Substitutions in a minibinder against an archaeal acetolactate synthase

A phenylalanine sitting on a loop, right beside an aspartate, is the landmark of this site. The site also takes in another phenylalanine on a strand and a scattering of charged side chains. The target is acetolactate synthase from a Nitrososphaerales archaeon, possibly just one domain of it, and the binder is a helical miniprotein of 70 residues. Nothing here is measured: the structures and the binding outcomes are all computed predictions.

Target sequence: MAVTQISVFVENKPGRFAEISTRLERAKVKTLAFCIADAGDFGIIRLVVNRPELATKALKGFAESSIHVIATSITKKFSVSKIAVLLRSKKINIDYAYTSTKPIGGNPTLILRVDDIARTEKALKEKGAKVLVQEDLS

Starting binder: ELPKLSEEEKEGLRLYPKELQFGPGRIKPSEQKQIDKVMEKIKKKAKEAEKKGDETPDEYILKLMALALQ

The predicted pose of the binder on its target:
């Protein structure tokens, strides 16, 4: 199963990330990667968690939706620059990226939003890069 | 307090997250038309609600999004 990013749409005012992170902690959901983005009218809190279904339950009442993202290990062989060059060679655009808060399976993890998940997974795997699935995040 | 949403309004609100995350250039033209139509109406209602002192336009829109998204 491809990795799920949960996007939570929030007002641009203080306290919303604290409220969301507190709810997830109380629900015993681990946040493995996150970023906060500005979407103009609203902020977006992007979350990659170990249990997306439990996170959605804990965040009931927020405007949230889910999308798929690439999660790939950052290693000596597959540095951020090497991953970016590979995807450029395949004409794959990266809409945005962020990293895990801690290593997953011993490695920092790069989270990538791309248009074509399957094509991007194929390109990475063909070169021997490790691409995580949602089950790897349990 | 919140208005009852038509099925058209609910569908537009369900599609609106795509515009927020990816921008309008990544959305099918038919879906963009649905979003534009619905959000024009919702934003107008949100401004009217602010004038009455009920809540900010952003709070109003987010509550409606949450209802439409479940």
């Amino acid at each position: 199963m491809a990795v799920t990013q949960i996007s939570v749409f929030v007002e641009n005012k203080p306290g919303r990330f604290a409220e969301i992170s507190t709810r997830l902690e109380r629900a015993k959901v681990k946040t493995l990667a996150f970023c906060i983005a500005d979407a103009g009218d609203f902020g977006i809190i992007r979350l990659v968690v170990n249990r997306p279904e439990l996170a959605t339950k804990a965040l009931k009442g927020f405007a949230e939706s889910s999308i798929h993202v690439i999660a790939t290990s950052i290693t000596k062989k597959f540095s951020v620059s090497k991953i970016a060059v590979l995807l450029r060679s395949k004409k794959i655009n990266i809409d945005y990226a962020y990293t895990s808060t801690k290593p997953i399976g011993g490695n920092p993890t790069l989270i990538l939003r791309v248009d074509d998940i399957a094509r991007t997974e194929k390109a990475l795997k063909e070169k021997g890069a490790k691409v995580l699935v949602q089950e790897d995040l349990s | 307090e919140l208005p009852k949403l038509s099925e058209e309004e609910k569908e537009g609100l369900r599609l609106y997250p795509k515009e927020l995350q990816f921008g309008p250039g990544r959305i099918k033209p038919s879906e963009q038309k649905q979003i534009d139509k619905v959000m024009e109406k919702i934003k107008k209602k949100a401004k009217e609600a602010e004038k009455k002192g009920d809540e900010t336009p952003d709070e109003y829109i987010l509550k409606l999004m949450a209802l439409a998204l479940q």

Each trial is made from the best design so far and compared with it. At first, that is the starting binder.

With leucine 62 to tyrosine, the binder is predicted to hold the target far less firmly. Leu62, on the binder's third helix, nestles against the target's Phe9, Val10, Glu11 and Phe42, while the variant has no reliable placement on the target. A long ring tipped with a hydroxyl is probably too much for a space that fits leucine.

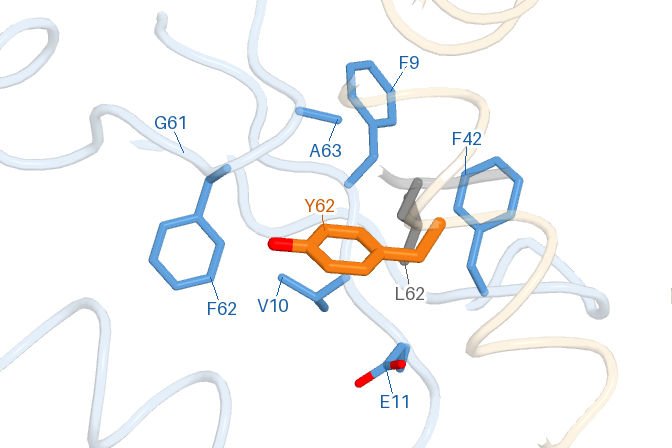
Leucine 62 to tyrosine near target Phe9, Val10, Glu11 and Phe42, with the old side chain in gray, the new one in orange and target residues in blue. Throughout, dashed lines are the polar contacts of just the one model drawn; the text counts only contacts that most of the models share.

The binder bearing tyrosine 16 to phenylalanine, arginine 26 to tyrosine, glutamate 59 to lysine and leucine 62 to phenylalanine is expected to stick far worse. Beforehand, its Tyr16 rests on target Phe42, its Arg26 pairs with target Asp95 and Asp115, and its Glu59 lies by target Glu11 and pairs with Lys13. No dependable complex emerges afterward. Another ring at binder position 62 is a suspect, but the blame cannot be assigned to any one substitution.

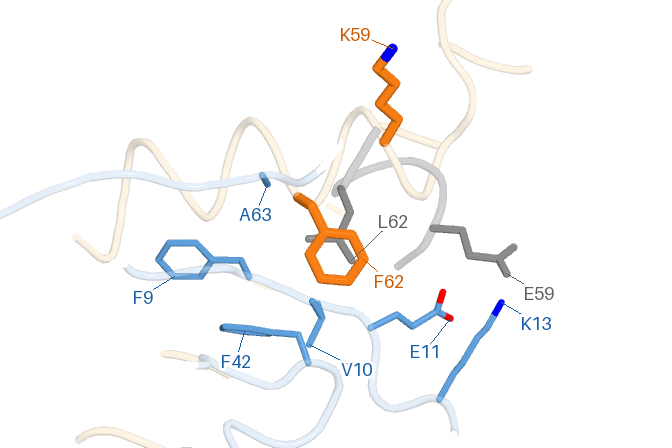
Leucine 62 to phenylalanine and glutamate 59 to lysine, with target Phe9, Glu11, Lys13 and Phe42.

Following arginine 26 to lysine, the binder should bind about as tightly as before, by prediction. This residue sits in a binder loop, and lysine makes the same salt bridges to the target's Asp95 and Asp115. That acidic patch seems content with either positive side chain. Arginine stays for now.

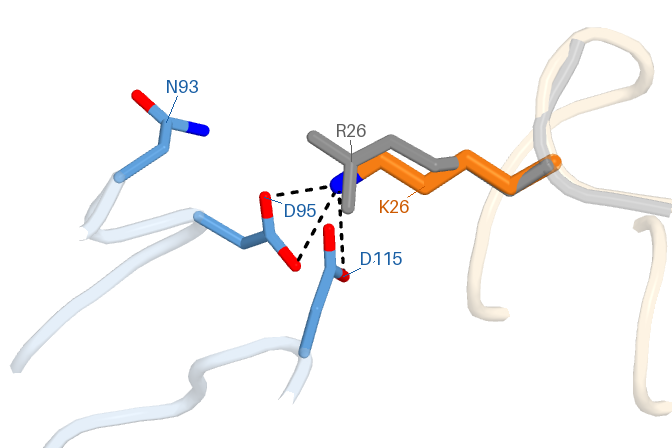
Arginine 26 to lysine beside target Asp95 and Asp115.

The leucine 20 to isoleucine variant shows a large loss in computed affinity. Leu20, on the binder's first helix, fits against target Phe9, Ala39 and Phe42, and with isoleucine the binding arrangement becomes uncertain. These side chains are equal in size and similarly greasy, so shape is the likely issue. Isoleucine branches right next to the backbone, which also suits a helix less well.

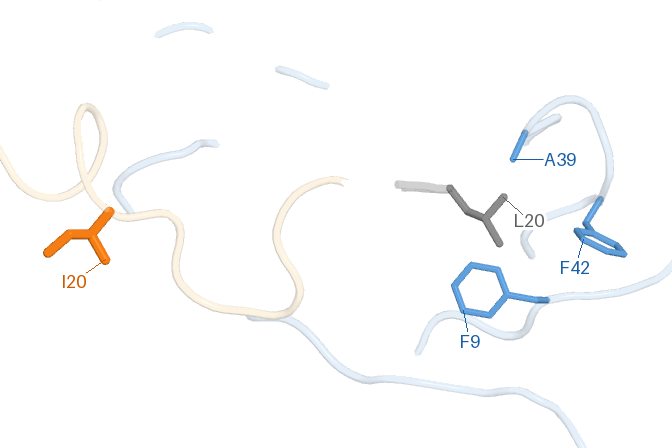
Leucine 20 to isoleucine, laid onto the earlier design's pose, with target Phe9, Ala39 and Phe42.

In the methionine 65 to tyrosine variant, the predicted bond with the target is far weaker. Met65 reaches from the binder's third helix to the target's Phe9 and Ala63, whereas the tyrosine version cannot be positioned with confidence. A flexible chain may mold itself to this surface in a way that a rigid ring cannot.

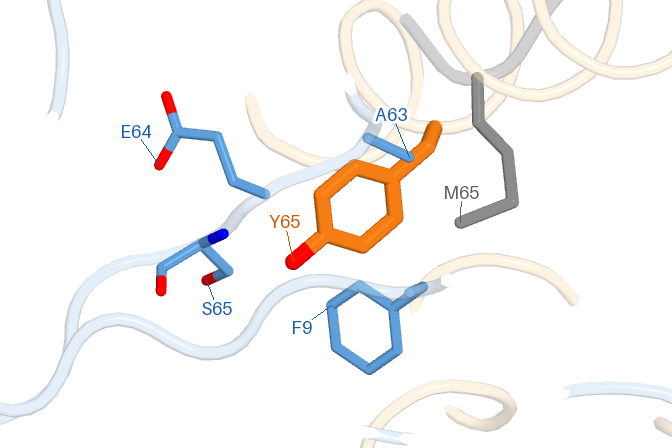
Methionine 65 to tyrosine near target Phe9 and Ala63.

With glutamine 21 to glutamate, the modelled binder holds the target more firmly. Gln21, on the first helix, hydrogen bonds to target Ser7 and touches Phe9. Glutamate keeps the Ser7 bond, and adds a hydrogen bond to target Tyr96 and a salt bridge to target Arg46. A carboxylate among hydroxyls and an arginine is a natural match, and it arrives with almost no change in size. This becomes the best design so far.

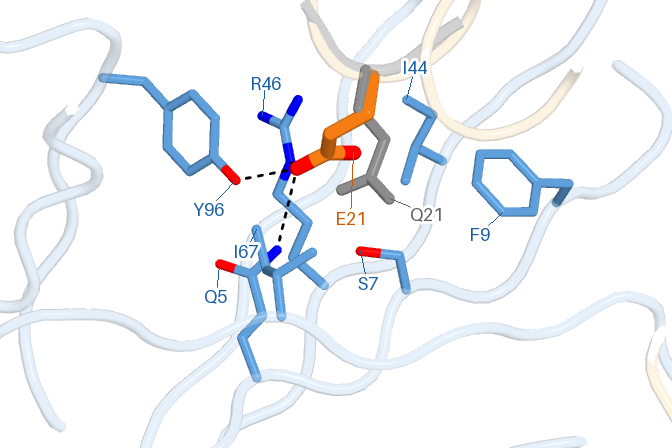
Glutamine 21 to glutamate among target Ser7, Phe9, Arg46 and Tyr96.

The binder bearing lysine 43 to arginine is predicted to stick better. Both side chains reach from the second helix to form a salt bridge with the target's Asp41, so the contacts alone do not explain the gain. Arginine's flat, forked end may simply meet the carboxylate with better geometry. Arg43 is carried forward with Glu21.

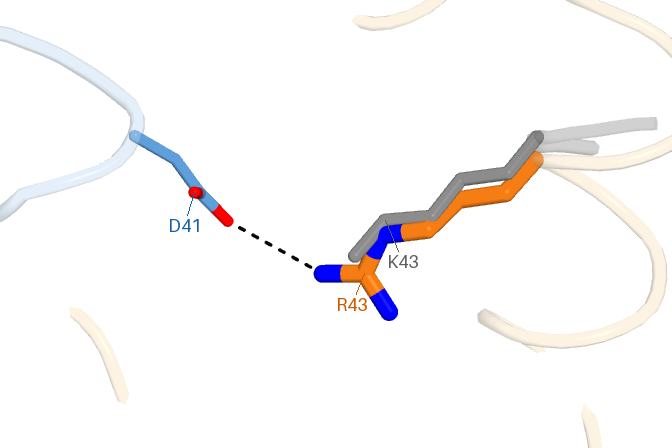
Lysine 43 to arginine beside target Asp41.

Following leucine 20 to glutamate, the binder is expected to bind far less tightly. Leucine's packing against target Phe9, Ala39 and Phe42 gives way to a complex too uncertain to interpret. Burying a charge among those nonpolar side chains would mean stripping away its water with little in return, which is the probable cost.

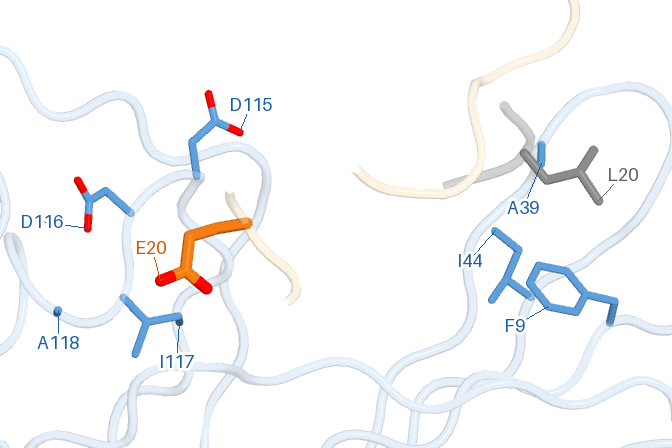
Leucine 20 to glutamate, laid onto the earlier design's pose, with target Phe9, Ala39 and Ile44.

For glutamate 59 to leucine, the prediction is a large loss in affinity. Glu59, on the binder's third helix, lies against the target's Glu11, and removing a like charge there sounds helpful. Yet the variant yields no trustworthy bound structure. The contacts do not explain this one, and Glu59 stays for now.

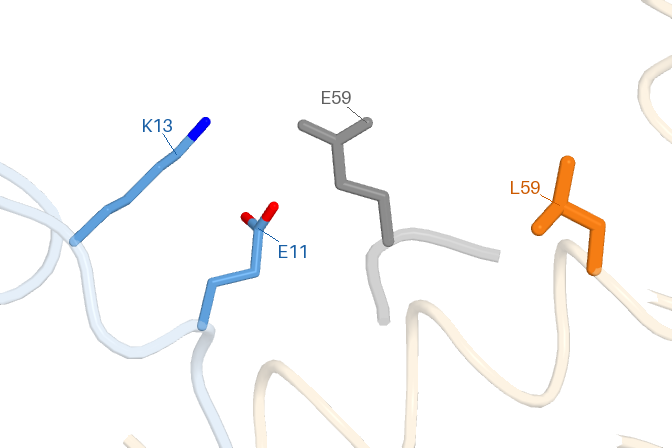
Glutamate 59 to leucine, laid onto the earlier design's pose, with target Glu11 and Lys13.

In the tyrosine 16 to phenylalanine variant, the computed bond with the target is much weaker. In the best design so far, this first-helix tyrosine leans on target Phe42 and hydrogen bonds to target Asp41. Phenylalanine lacks only the hydroxyl, but the binder no longer has a well-defined position. The hydroxyl may help seat the ring at this partly polar spot.

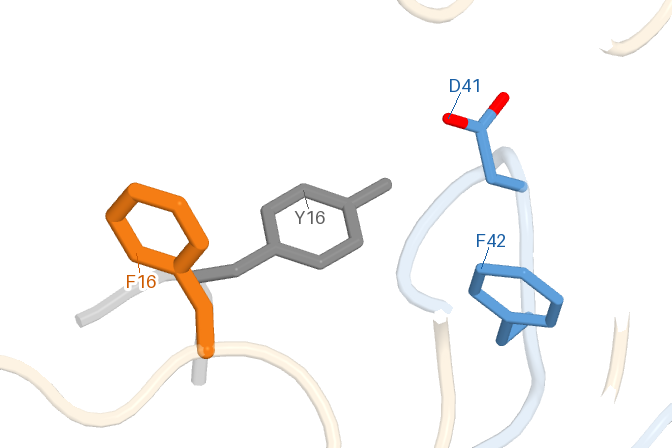
Tyrosine 16 to phenylalanine, laid onto the earlier design's pose, with target Asp41 and Phe42.

With glutamate 21 to glutamine, the binder is predicted to hold the target less firmly. This reversal retains contact with target Ser7 and Phe9 but gives up the Tyr96 hydrogen bond and the Arg46 salt bridge. Binder Ala66 also loses touch with target Phe62. Having now been tried in both directions, the swap makes a good case that the negative charge matters.

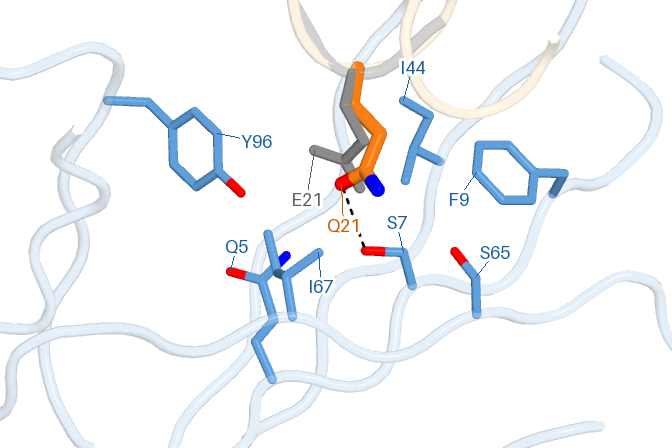
Glutamate 21 to glutamine among target Ser7, Phe9 and Tyr96.

The binder bearing arginine 43 to glutamate sticks worse in the prediction. The salt bridge to target Asp41 disappears, and glutamate finds no lasting partner on the target. An acid facing an acid has reason to turn away, so the result fits a preference for positive charge here.

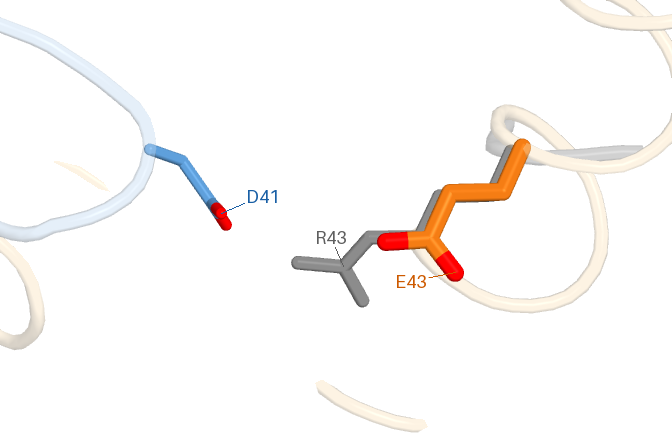
Arginine 43 to glutamate near target Asp41.

Following phenylalanine 22 to tryptophan, the binder is expected to bind less tightly. Phe22, on the first helix, lies against the target's Ile67 and Arg113, and tryptophan keeps only Arg113. A hydrogen bond appears elsewhere, from binder Thr56 to target Glu11, but apparently does not compensate. The larger ring seems a poorer fit.

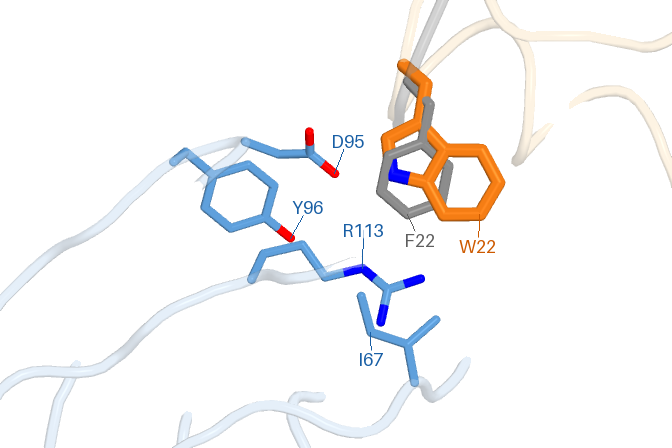
Phenylalanine 22 to tryptophan near target Ile67 and Arg113.

The aspartate 58 to valine variant shows essentially no change in computed affinity. Asp58, on the third helix, touches target Phe42, and valine extends that packing to target Glu11 and Asp41. Meanwhile, binder Arg43 loses its salt bridge to Asp41 and binder Ala66 slips off target Phe62. The gains and losses plausibly cancel, and valine is not kept.

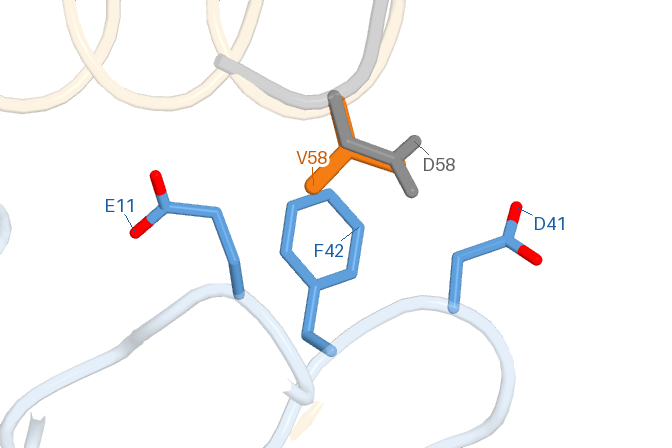
Aspartate 58 to valine with target Glu11, Asp41 and Phe42.

In the variant with glutamate 21 to arginine, arginine 26 to lysine, methionine 65 to valine and alanine 66 to aspartate, the predicted bond is far weaker. No credible complex is left to inspect. Arginine at binder position 21 would face the target's own Arg46, valine would shorten the reach toward target Phe9, and aspartate would put a charge where alanine meets target Phe62 and Ala63. Any of these could contribute, while the lysine was harmless on its own.

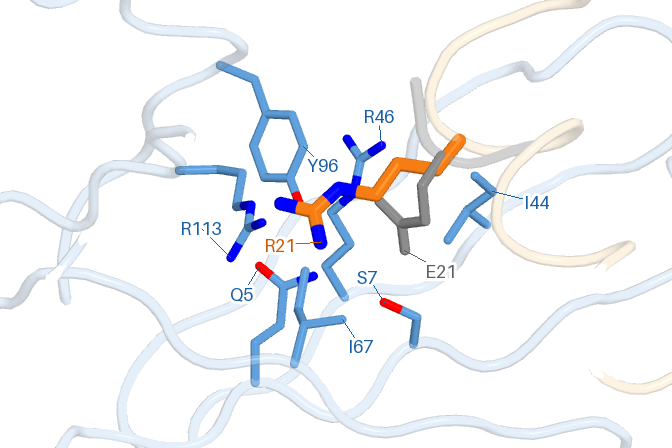
Glutamate 21 to arginine, laid onto the earlier design's pose, with target Ser7, Arg46 and Tyr96.

With leucine 20 to methionine, the modelled binder holds the target less firmly. Methionine still touches target Phe9, Ala39 and Phe42, so no missing contact accounts for the drop. It does less harm than isoleucine or glutamate, and together these results suggest that the spot wants both a nonpolar side chain and leucine's particular shape.

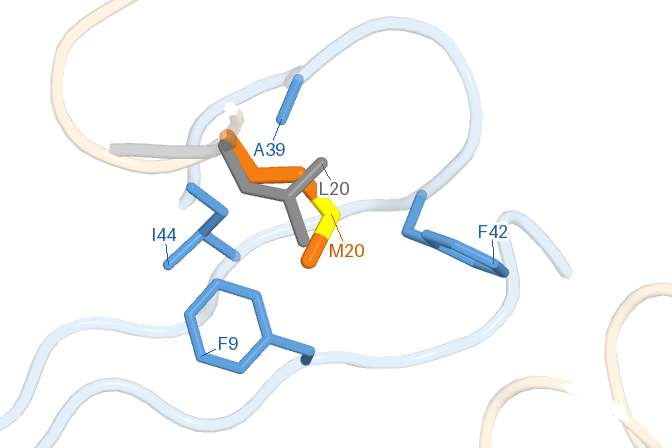
Leucine 20 to methionine against target Phe9, Ala39 and Phe42.

The binder bearing glutamate 21 to tyrosine, phenylalanine 22 to isoleucine, aspartate 58 to glutamate and leucine 69 to proline is predicted to stick far worse. Where it would sit on the target is unclear. It gives up the charge that pairs with target Arg46 and the ring that rests on target Ile67 and Arg113. Proline could also distort the end of the third helix, where leucine touches target Ala63. These effects cannot be separated.

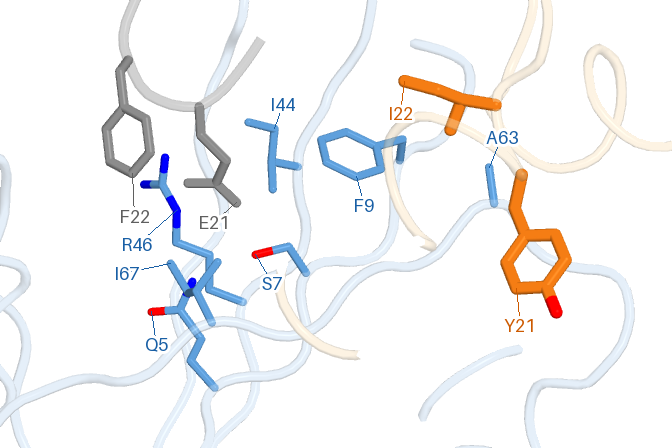
Glutamate 21 to tyrosine and phenylalanine 22 to isoleucine, laid onto the earlier design's pose, with target Ser7, Arg46 and Ile67.

Following proline 17 to alanine, arginine 26 to lysine, aspartate 58 to asparagine and glutamate 59 to leucine, the binder is expected to bind far more tightly. Ala17, on the first helix, touches target Phe9 as proline did, and Lys26 keeps the salt bridges to target Asp95 and Asp115. Asn58 stays on target Phe42 and adds a hydrogen bond to the backbone of target Asp41. Leu59 rests on target Glu11 without the clash of charges. Elsewhere, binder Glu21 gains a backbone hydrogen bond with target Arg46, and binder Leu69 reaches target Phe9.

Shedding negative charge near the target's Glu11 and Asp41 may help, but no single substitution can take the credit. Leu59 alone was predicted to be very damaging, so its effect seems to depend on its company. All four are kept.

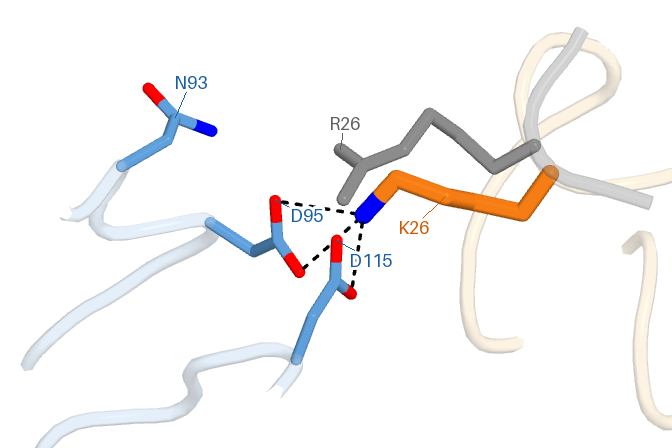
Arginine 26 to lysine beside target Asp95 and Asp115.

That last design is the best overall, with a confidently modelled interface and far better predicted binding than the start. It carries Ala17, Glu21, Lys26, Arg43, Asn58 and Leu59.

Final binder: ELPKLSEEEKEGLRLYAKELEFGPGKIKPSEQKQIDKVMEKIRKKAKEAEKKGDETPNLYILKLMALALQ

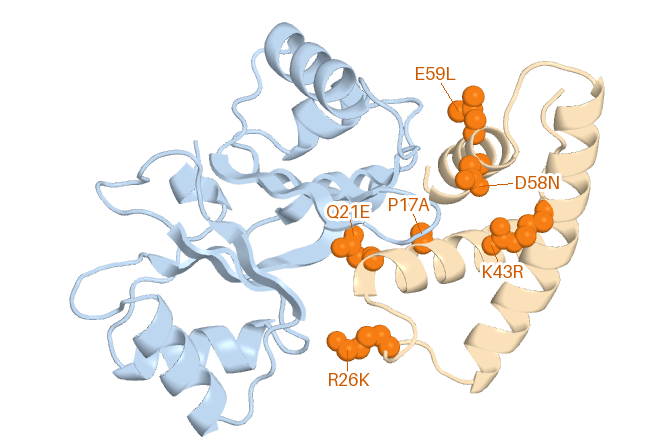
The whole final complex, with the target in pale blue, the binder in pale orange and the side chains that differ from the start as orange spheres.

For this target, the predictions favor a closely fitted nonpolar center around its Phe9 and Phe42. On the binder, that means leucine at 20 and 62, methionine at 65 and tyrosine, hydroxyl included, at 16. Phenylalanine at 22 covers target Ile67 and Arg113.

Around that center, they favor matched charges: glutamate at binder position 21 for target Ser7, Arg46 and Tyr96, arginine at 43 for target Asp41, and either lysine or arginine at 26 for target Asp95 and Asp115. Ala17, Asn58 and Leu59 are supported only as a set, introduced together with Lys26.

They argue against tyrosine at binder positions 62 and 65, tryptophan at 22, an acid at 20 or 43, and neutralizing Glu21. Near the target's Phe9 and Phe42, even conservative swaps deserve caution, since a change of branching or a missing hydroxyl is enough to cause a large predicted loss.